The target was the Tol-pal system protein YbgF from a Gemmatimonadota bacterium. The site was a helical surface mixing hydrophobic and charged side chains, and the binder was a 112-residue nanobody. All structures and binding effects here were computed rather than measured.

Target sequence: MDTSRGGAGVPVGPSGNPAGPGPEQMYDLAYQQYRASRYGTARLGFREFLRLFPTNERAPDALYFIGESLAGENADSAAAVYQQVVKTYPTSPRAPAALYKLGFLAEQRGNKAGARTYYARVIADYPRAPEANLARDKLQRLGR

Starting nanobody: EVQLVESGGGLVQAGGSLRLSCVASGISISNYIMAWYRQPPGNERDWVATISSDGTSYADSVKGRFTVSRDNAKNTLYLQMNSLEPEDTATYYCWDFRDSIWGQGTLVTVSS

In silico complex, binder last:
């Protein structure tokens, strides 16, 4: 469902002046769970946020933190979510962060060639992002 | 919710020293990737230094003169700048990888 072309007066989900909790409150509650290391609860909150507010400016952040909430538990699932961030939100500041994390996961799994490829993609696709400098440092440590 | 606030900038003579602070709120800075960047007048933001659980790294232009460190009890990132040169004149920003947040910056002016 494409919600990017909402006309004036047709907001996506309960936004603007809703009777229930707004997108900021829902996002903040999920984020508080993430910061408390309650990763299962955090993922549920971020997924509900994405379901209710799919075009909210925080949607890339919510998806990114689902990946972060999986990273220590299920590396393959975290990688899939990070790939989704890059594909779905390529202009968001979260895209270079997710791409960097893909490199980091590959590195942790001993896949140095894969890690170099991801870090090189950060530099190539997001040369001005602060993650590009982290990726350059990683490539240097991995043997250019 | 997460905020970074830089301070400690000012006017200093070439050869002088200055310590910048970046106070974080809403996160603990322990074991986080954090960095200092600087934006010289009329130029793009340049990387200065990074601190992480893997250690520290520095841009070639500042190695041996600048030191990044952190005080976990005060939730504060520092940049000690020694042997300052006019080319170090810039607005200095701290950056947090986890939340992709920048501070508002602190201006350092190094006079000849």
């Amino acid at each position: 469902m494409d919600t990017s072309r909402g006309g004036a007066g047709v907001p996506v989900g309960p936004s603007g002046n809703p009777a229930g909790p707004g997108p900021e409150q829902m996002y903040d509650l999920a984020y508080q769970q993430y910061r408390a290391s309650r990763y299962g609860t955090a993922r549920l909150g971020f997924r509900e946020f994405l379901r209710l507010f799919p075009t909210n400016e925080r949607a890339p952040d919510a998806l990114y933190f689902i990946g972060e909430s999986l990273a220590g538990e299920n590396a393959d699932s975290a990688a899939a979510v990070y790939q989704q961030v890059v594909k779905t939100y390529p202009t968001s500041p979260r895209a270079p962060a997710a791409l960097y994390k893909l490199g980091f996961l590959a590195e942790q799994r001993g896949n140095k060639a894969g890690a170099r490829t991801y870090y090189a993609r950060v530099i190539a696709d997001y040369p001005r992002a602060p993650e590009a400098n982290l990726a350059r440092d990683k490539l240097q440590r991995l043997g250019r | 919710e997460v905020q970074l606030v830089e301070s400690g900038g000012g006017l200093v003579q070439a050869g002088g020293s200055l310590r910048l602070s970046c106070v974080a709120s809403g996160i603990s800075i322990s074991n986080y990737i954090m960095a200092w960047y600087r934006q010289p007048p009329g130029n793009e933001r340049d990387w200065v230094a990074t601190i992480s659980s893997d250690g520290t790294s520095y841009a070639d232009s500042v190695k041996g003169r600048f030191t990044v460190s952190r005080d976990n009890a005060k939730n504060t990132l520092y940049l000690q700048m020694n042997s300052l040169e006019p080319e170090d004149t810039a607005t200095y920003y701290c950056w947090d990888f986890r939340d992709s947040i920048w501070g508002q910056g602190t201006l350092v002016t190094v006079s000849s």

Numbering is sequential along each chain, not an antibody scheme. At the start, the nanobody's I33, W95 and F97 gathered around target L134, while its Y37 and W102 rested on target P130.

The first variant, S57->V + D99->T, left the nanobody a much weaker predicted binder. S57 in CDR2 had only grazed the target, whereas D99 in CDR3 had hydrogen-bonded to target Y31 and, through the backbone, R94. Threonine may have been a poor partner for Y31, but no reliable pose emerged to check.

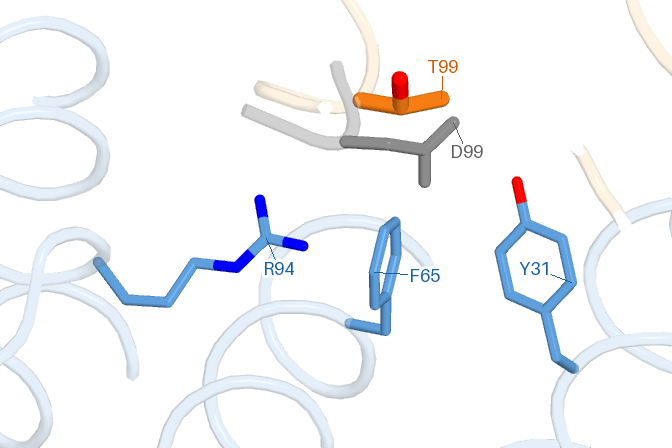
D99->T near target Y31, F65 and R94, with the old side chain gray, the new one orange and target residues blue. Only one of the repeated predictions is pictured each time, with dashes for its possible hydrogen bonds; the discussion ignores those that don't recur across predictions.

What S57->T + F97->H did to predicted binding was weaken it. F97 in CDR3 had lain against target A97, Y100, K101, E131 and L134, and the smaller, more polar histidine kept only Y100 and L134, a likely cost. T57 made no lasting contact, and the salt bridge from binder D54 to target K138 also disappeared.

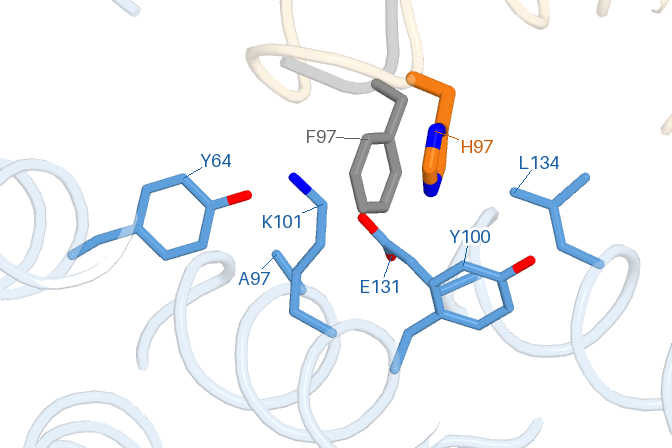
F97->H among target Y64, A97, Y100, K101, E131 and L134.

For D54->S + S100->D, the computed verdict was a badly impaired binder, with no dependable pose. Serine removed the CDR2 charge that paired with target K138. S100 in CDR3 had merely brushed target R94, and the two swaps' effects could not be separated.

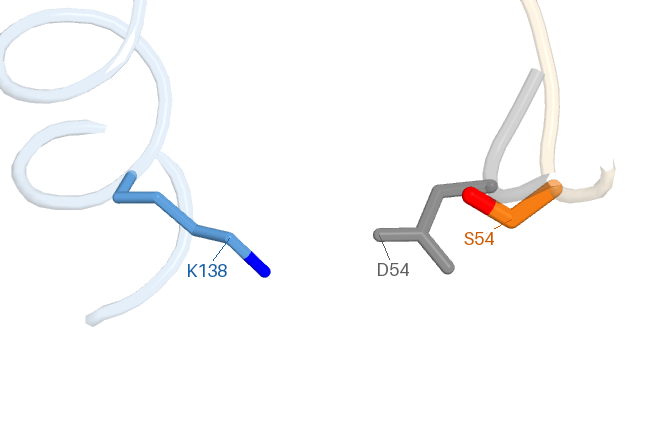
D54->S beside target K138, with the variant laid onto the earlier design's pose.

Modelled binding after I27->L + I33->D deteriorated sharply. Of these CDR1 residues, I27 had scarcely reached target R35, while I33 had leaned on target L134. Burying a carboxylate against leucine would be costly, though the complex was too uncertain to confirm that.

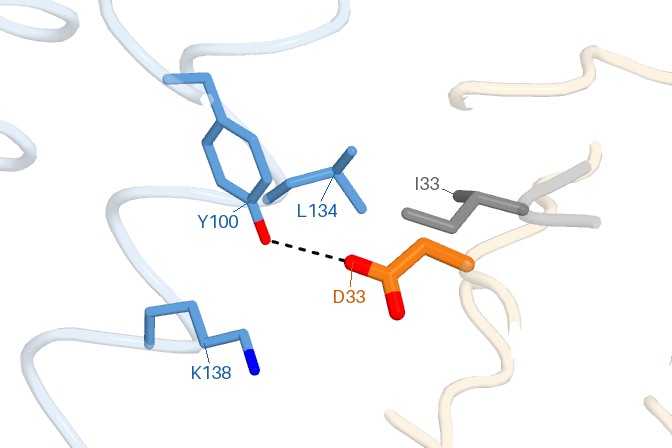
I33->D near target Y100, L134 and K138.

The Y32->I + D54->S variant's affinity was estimated to be far below that of the start, still the best design so far. Position 32 in CDR1 had no stable contact before or after. S54 gave up the bridge to target K138 and only skimmed R141, making the lost charge pair the likelier culprit.

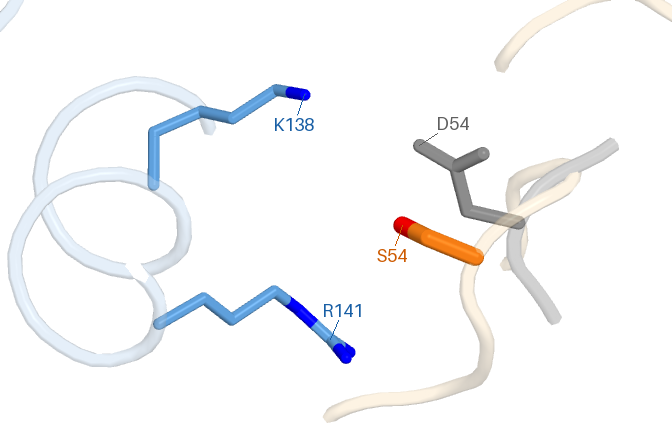
D54->S with target K138 and R141.

Combining I33->T + D54->S left a far weaker binder in the prediction, one that could not be placed reliably. Plausibly, these small polar residues replaced neither the hydrophobic contact with target L134 nor the bridge to K138.

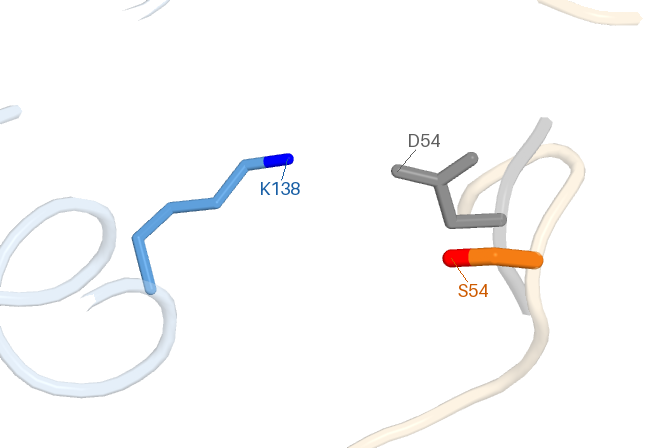
D54->S next to target K138.

What S53->R + S100->D did to computed binding was weaken it severely, again without a settled pose. S53 in CDR2 had held no steady contact and S100 very little, so lost contacts did not explain it. The new aspartate may have been repelled by nearby target E131.

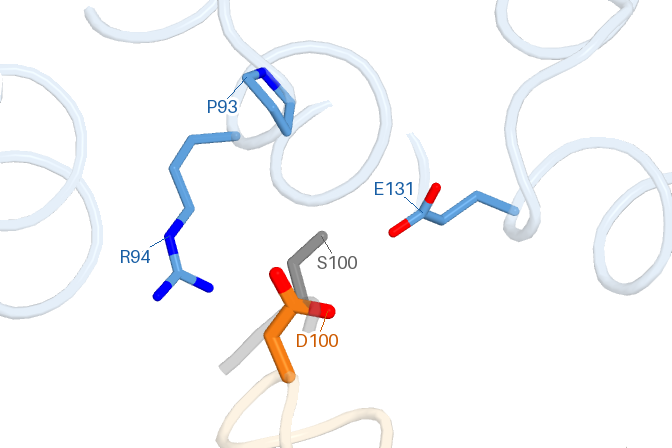
S100->D near target P93, R94 and E131.

For I33->W + R98->H, the predicted verdict was an improved binder. W33 traded target L134 for Y100, K101 and F104, where two aromatic rings and a lysine's aliphatic stem probably suited a broad indole. In CDR3, H98 lost arginine's contact with target Y34 but kept the backbone hydrogen bond to R94. Binder D54 also came close to the like-charged target D137. Neither swap was tested alone, and both were carried forward.

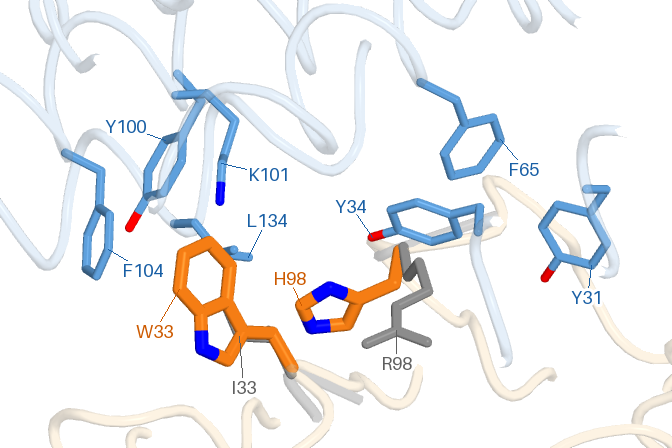
I33->W + R98->H with target Y31, Y34, F65, Y100, K101, F104 and L134.

Predicted binding after S57->R + S100->R improved over that new best design. Both serines had been marginal contacts. R57 formed a salt bridge with target D137 and lay along K138 and R141, despite their like charge. R100 rested on target P93 and R94 and paired with E131, which fitted the poor showing of both aspartate variants there.

In the binder's framework, W47 gained target L134 and D137, Y37 added packing against N133, and E44 stopped packing against R128. Binder D54 no longer sat against target D137 or R141. Both arginines stayed.

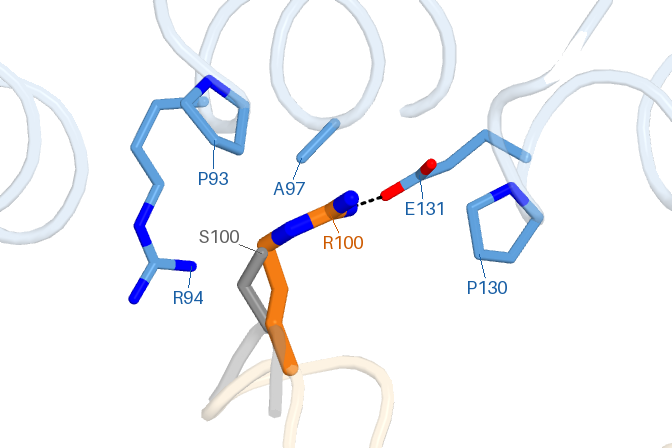
S100->R among target P93, R94, A97, P130 and E131.

The S28->D + T50->M variant's affinity was estimated to be higher than that of the best design so far. T50 in CDR2 had hardly reached target L134, and the longer methionine settled against it, perhaps replacing the cover I33 once gave. D28 in CDR1 made a faint new approach to target R35, and framework D46 gained a hydrogen bond to target N133. Both swaps were kept.

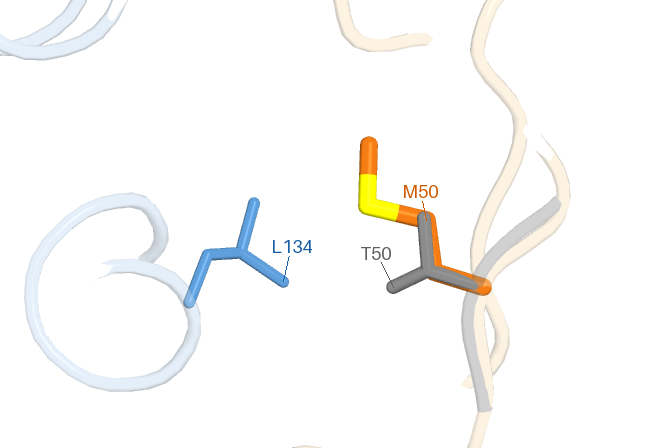
T50->M beside target L134.

Adding D54->W + H98->K left the nanobody a much weaker predicted binder, with no trustworthy pose. By then, D54 touched target F104 and bridged to K138, albeit near the acidic E107, while H98 hydrogen-bonded to target E68. Tryptophan removed the charge and added bulk, and lysine may not have reproduced histidine's bonding geometry.

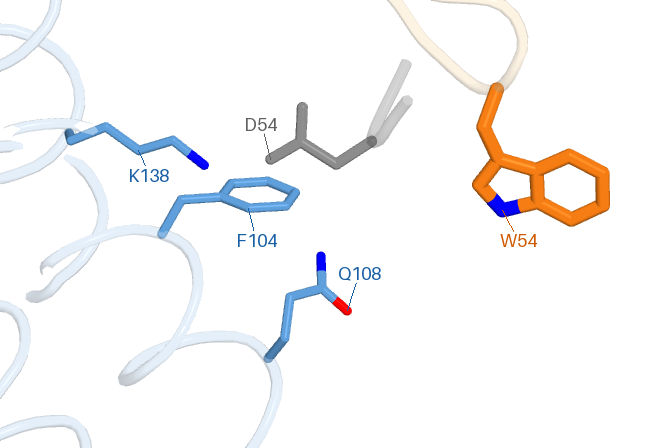
D54->W near target F104, Q108 and K138, with the variant laid onto the earlier design's pose.

What R57->K + H98->F did to modelled binding was weaken it. Lysine kept the charge but lost arginine's bridge to target D137 and a hydrogen bond to Y100, and only grazed R141, suggesting that the guanidinium's reach and shape mattered. F98 retained the backbone bond to target R94, but could only lean on E68 where histidine had hydrogen-bonded.

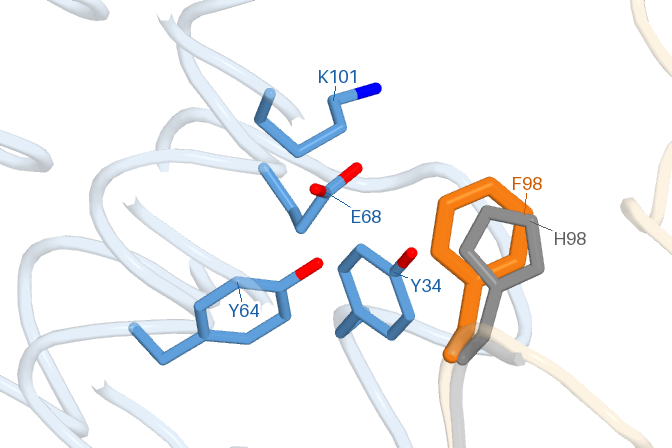
H98->F among target Y34, Y64, E68 and K101.

For I27->Y + W95->M, the computed verdict was a greatly impaired binder. I27 had been peripheral, near target Y31 and R35, while W95 in CDR3 had covered target P130 and E131. Flexible methionine may have been no substitute for that flat ring, though no clear pose was available.

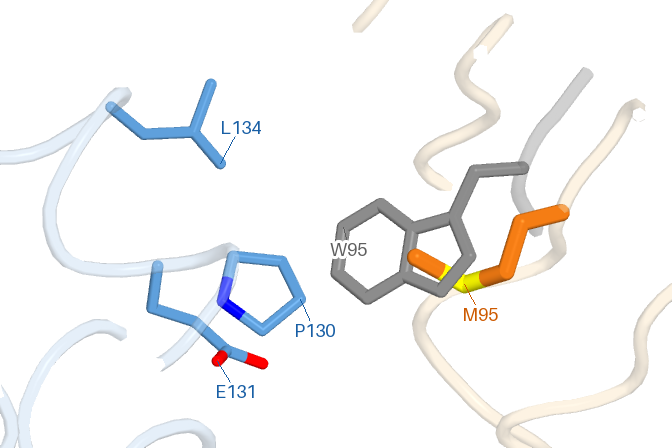
W95->M near target P130, E131 and L134.

Predicted binding after Y32->H + D99->E remained comparable. Y32 had only brushed target Y31 and R35, and histidine made no steady contact. E99 preserved the hydrogen bond to target Y31 and added packing against it, so a longer acid seemed acceptable. Neither swap was adopted.

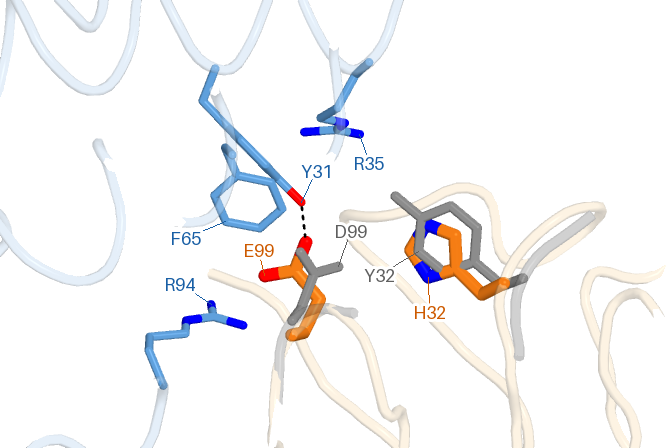
Y32->H + D99->E with target Y31, R35, F65 and R94.

The M50->I + S53->Y variant's affinity was estimated to be far lower than that of the best design so far. Shorter, branched isoleucine may have missed methionine's contact with target L134, or tyrosine may have crowded target F104, which S53 had just reached. Without a credible pose, both remained guesses.

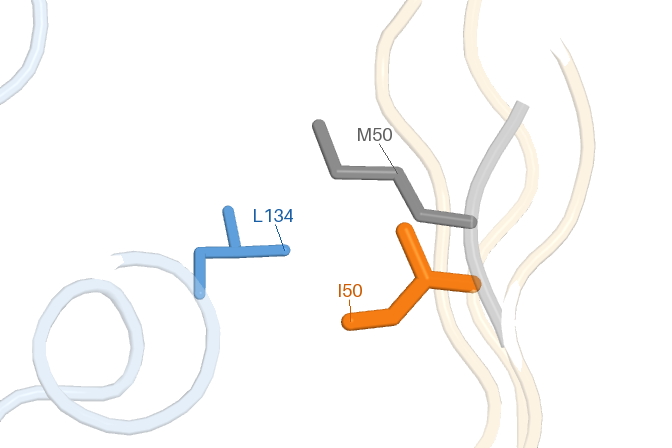
M50->I beside target L134.

The best design overall carried S28->D + I33->W + T50->M + S57->R + R98->H + S100->R. It was predicted to bind far better than the start, with a confidently modelled interface.

Final sequence: EVQLVESGGGLVQAGGSLRLSCVASGIDISNYWMAWYRQPPGNERDWVAMISSDGTRYADSVKGRFTVSRDNAKNTLYLQMNSLEPEDTATYYCWDFHDRIWGQGTLVTVSS

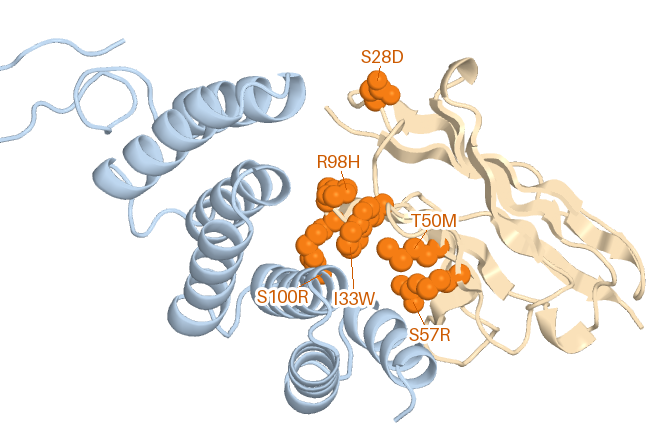
The final complex, with the target pale blue, the binder pale orange and side chains that differ from the start as orange spheres.

For this target, the predictions favored large hydrophobic side chains in the center: binder W33 on target Y100, K101 and F104, binder W47, M50 and F97 around target L134, and binder Y37, W95 and W102 over target P130. Around these, they favored matched charges, with binder D54, R57 and R100 facing target K138, D137 and E131 respectively. Histidine at binder 98 and either acid at 99 supplied hydrogen bonds to target E68 and Y31.

Because swaps came in pairs, single-position lessons remain inferences. On the binder, the predictions argued against removing the acid at 54, adding one at 100, placing small polar residues at 33, shrinking the aromatics at 95 or 97, and treating lysine as a substitute for arginine at 57.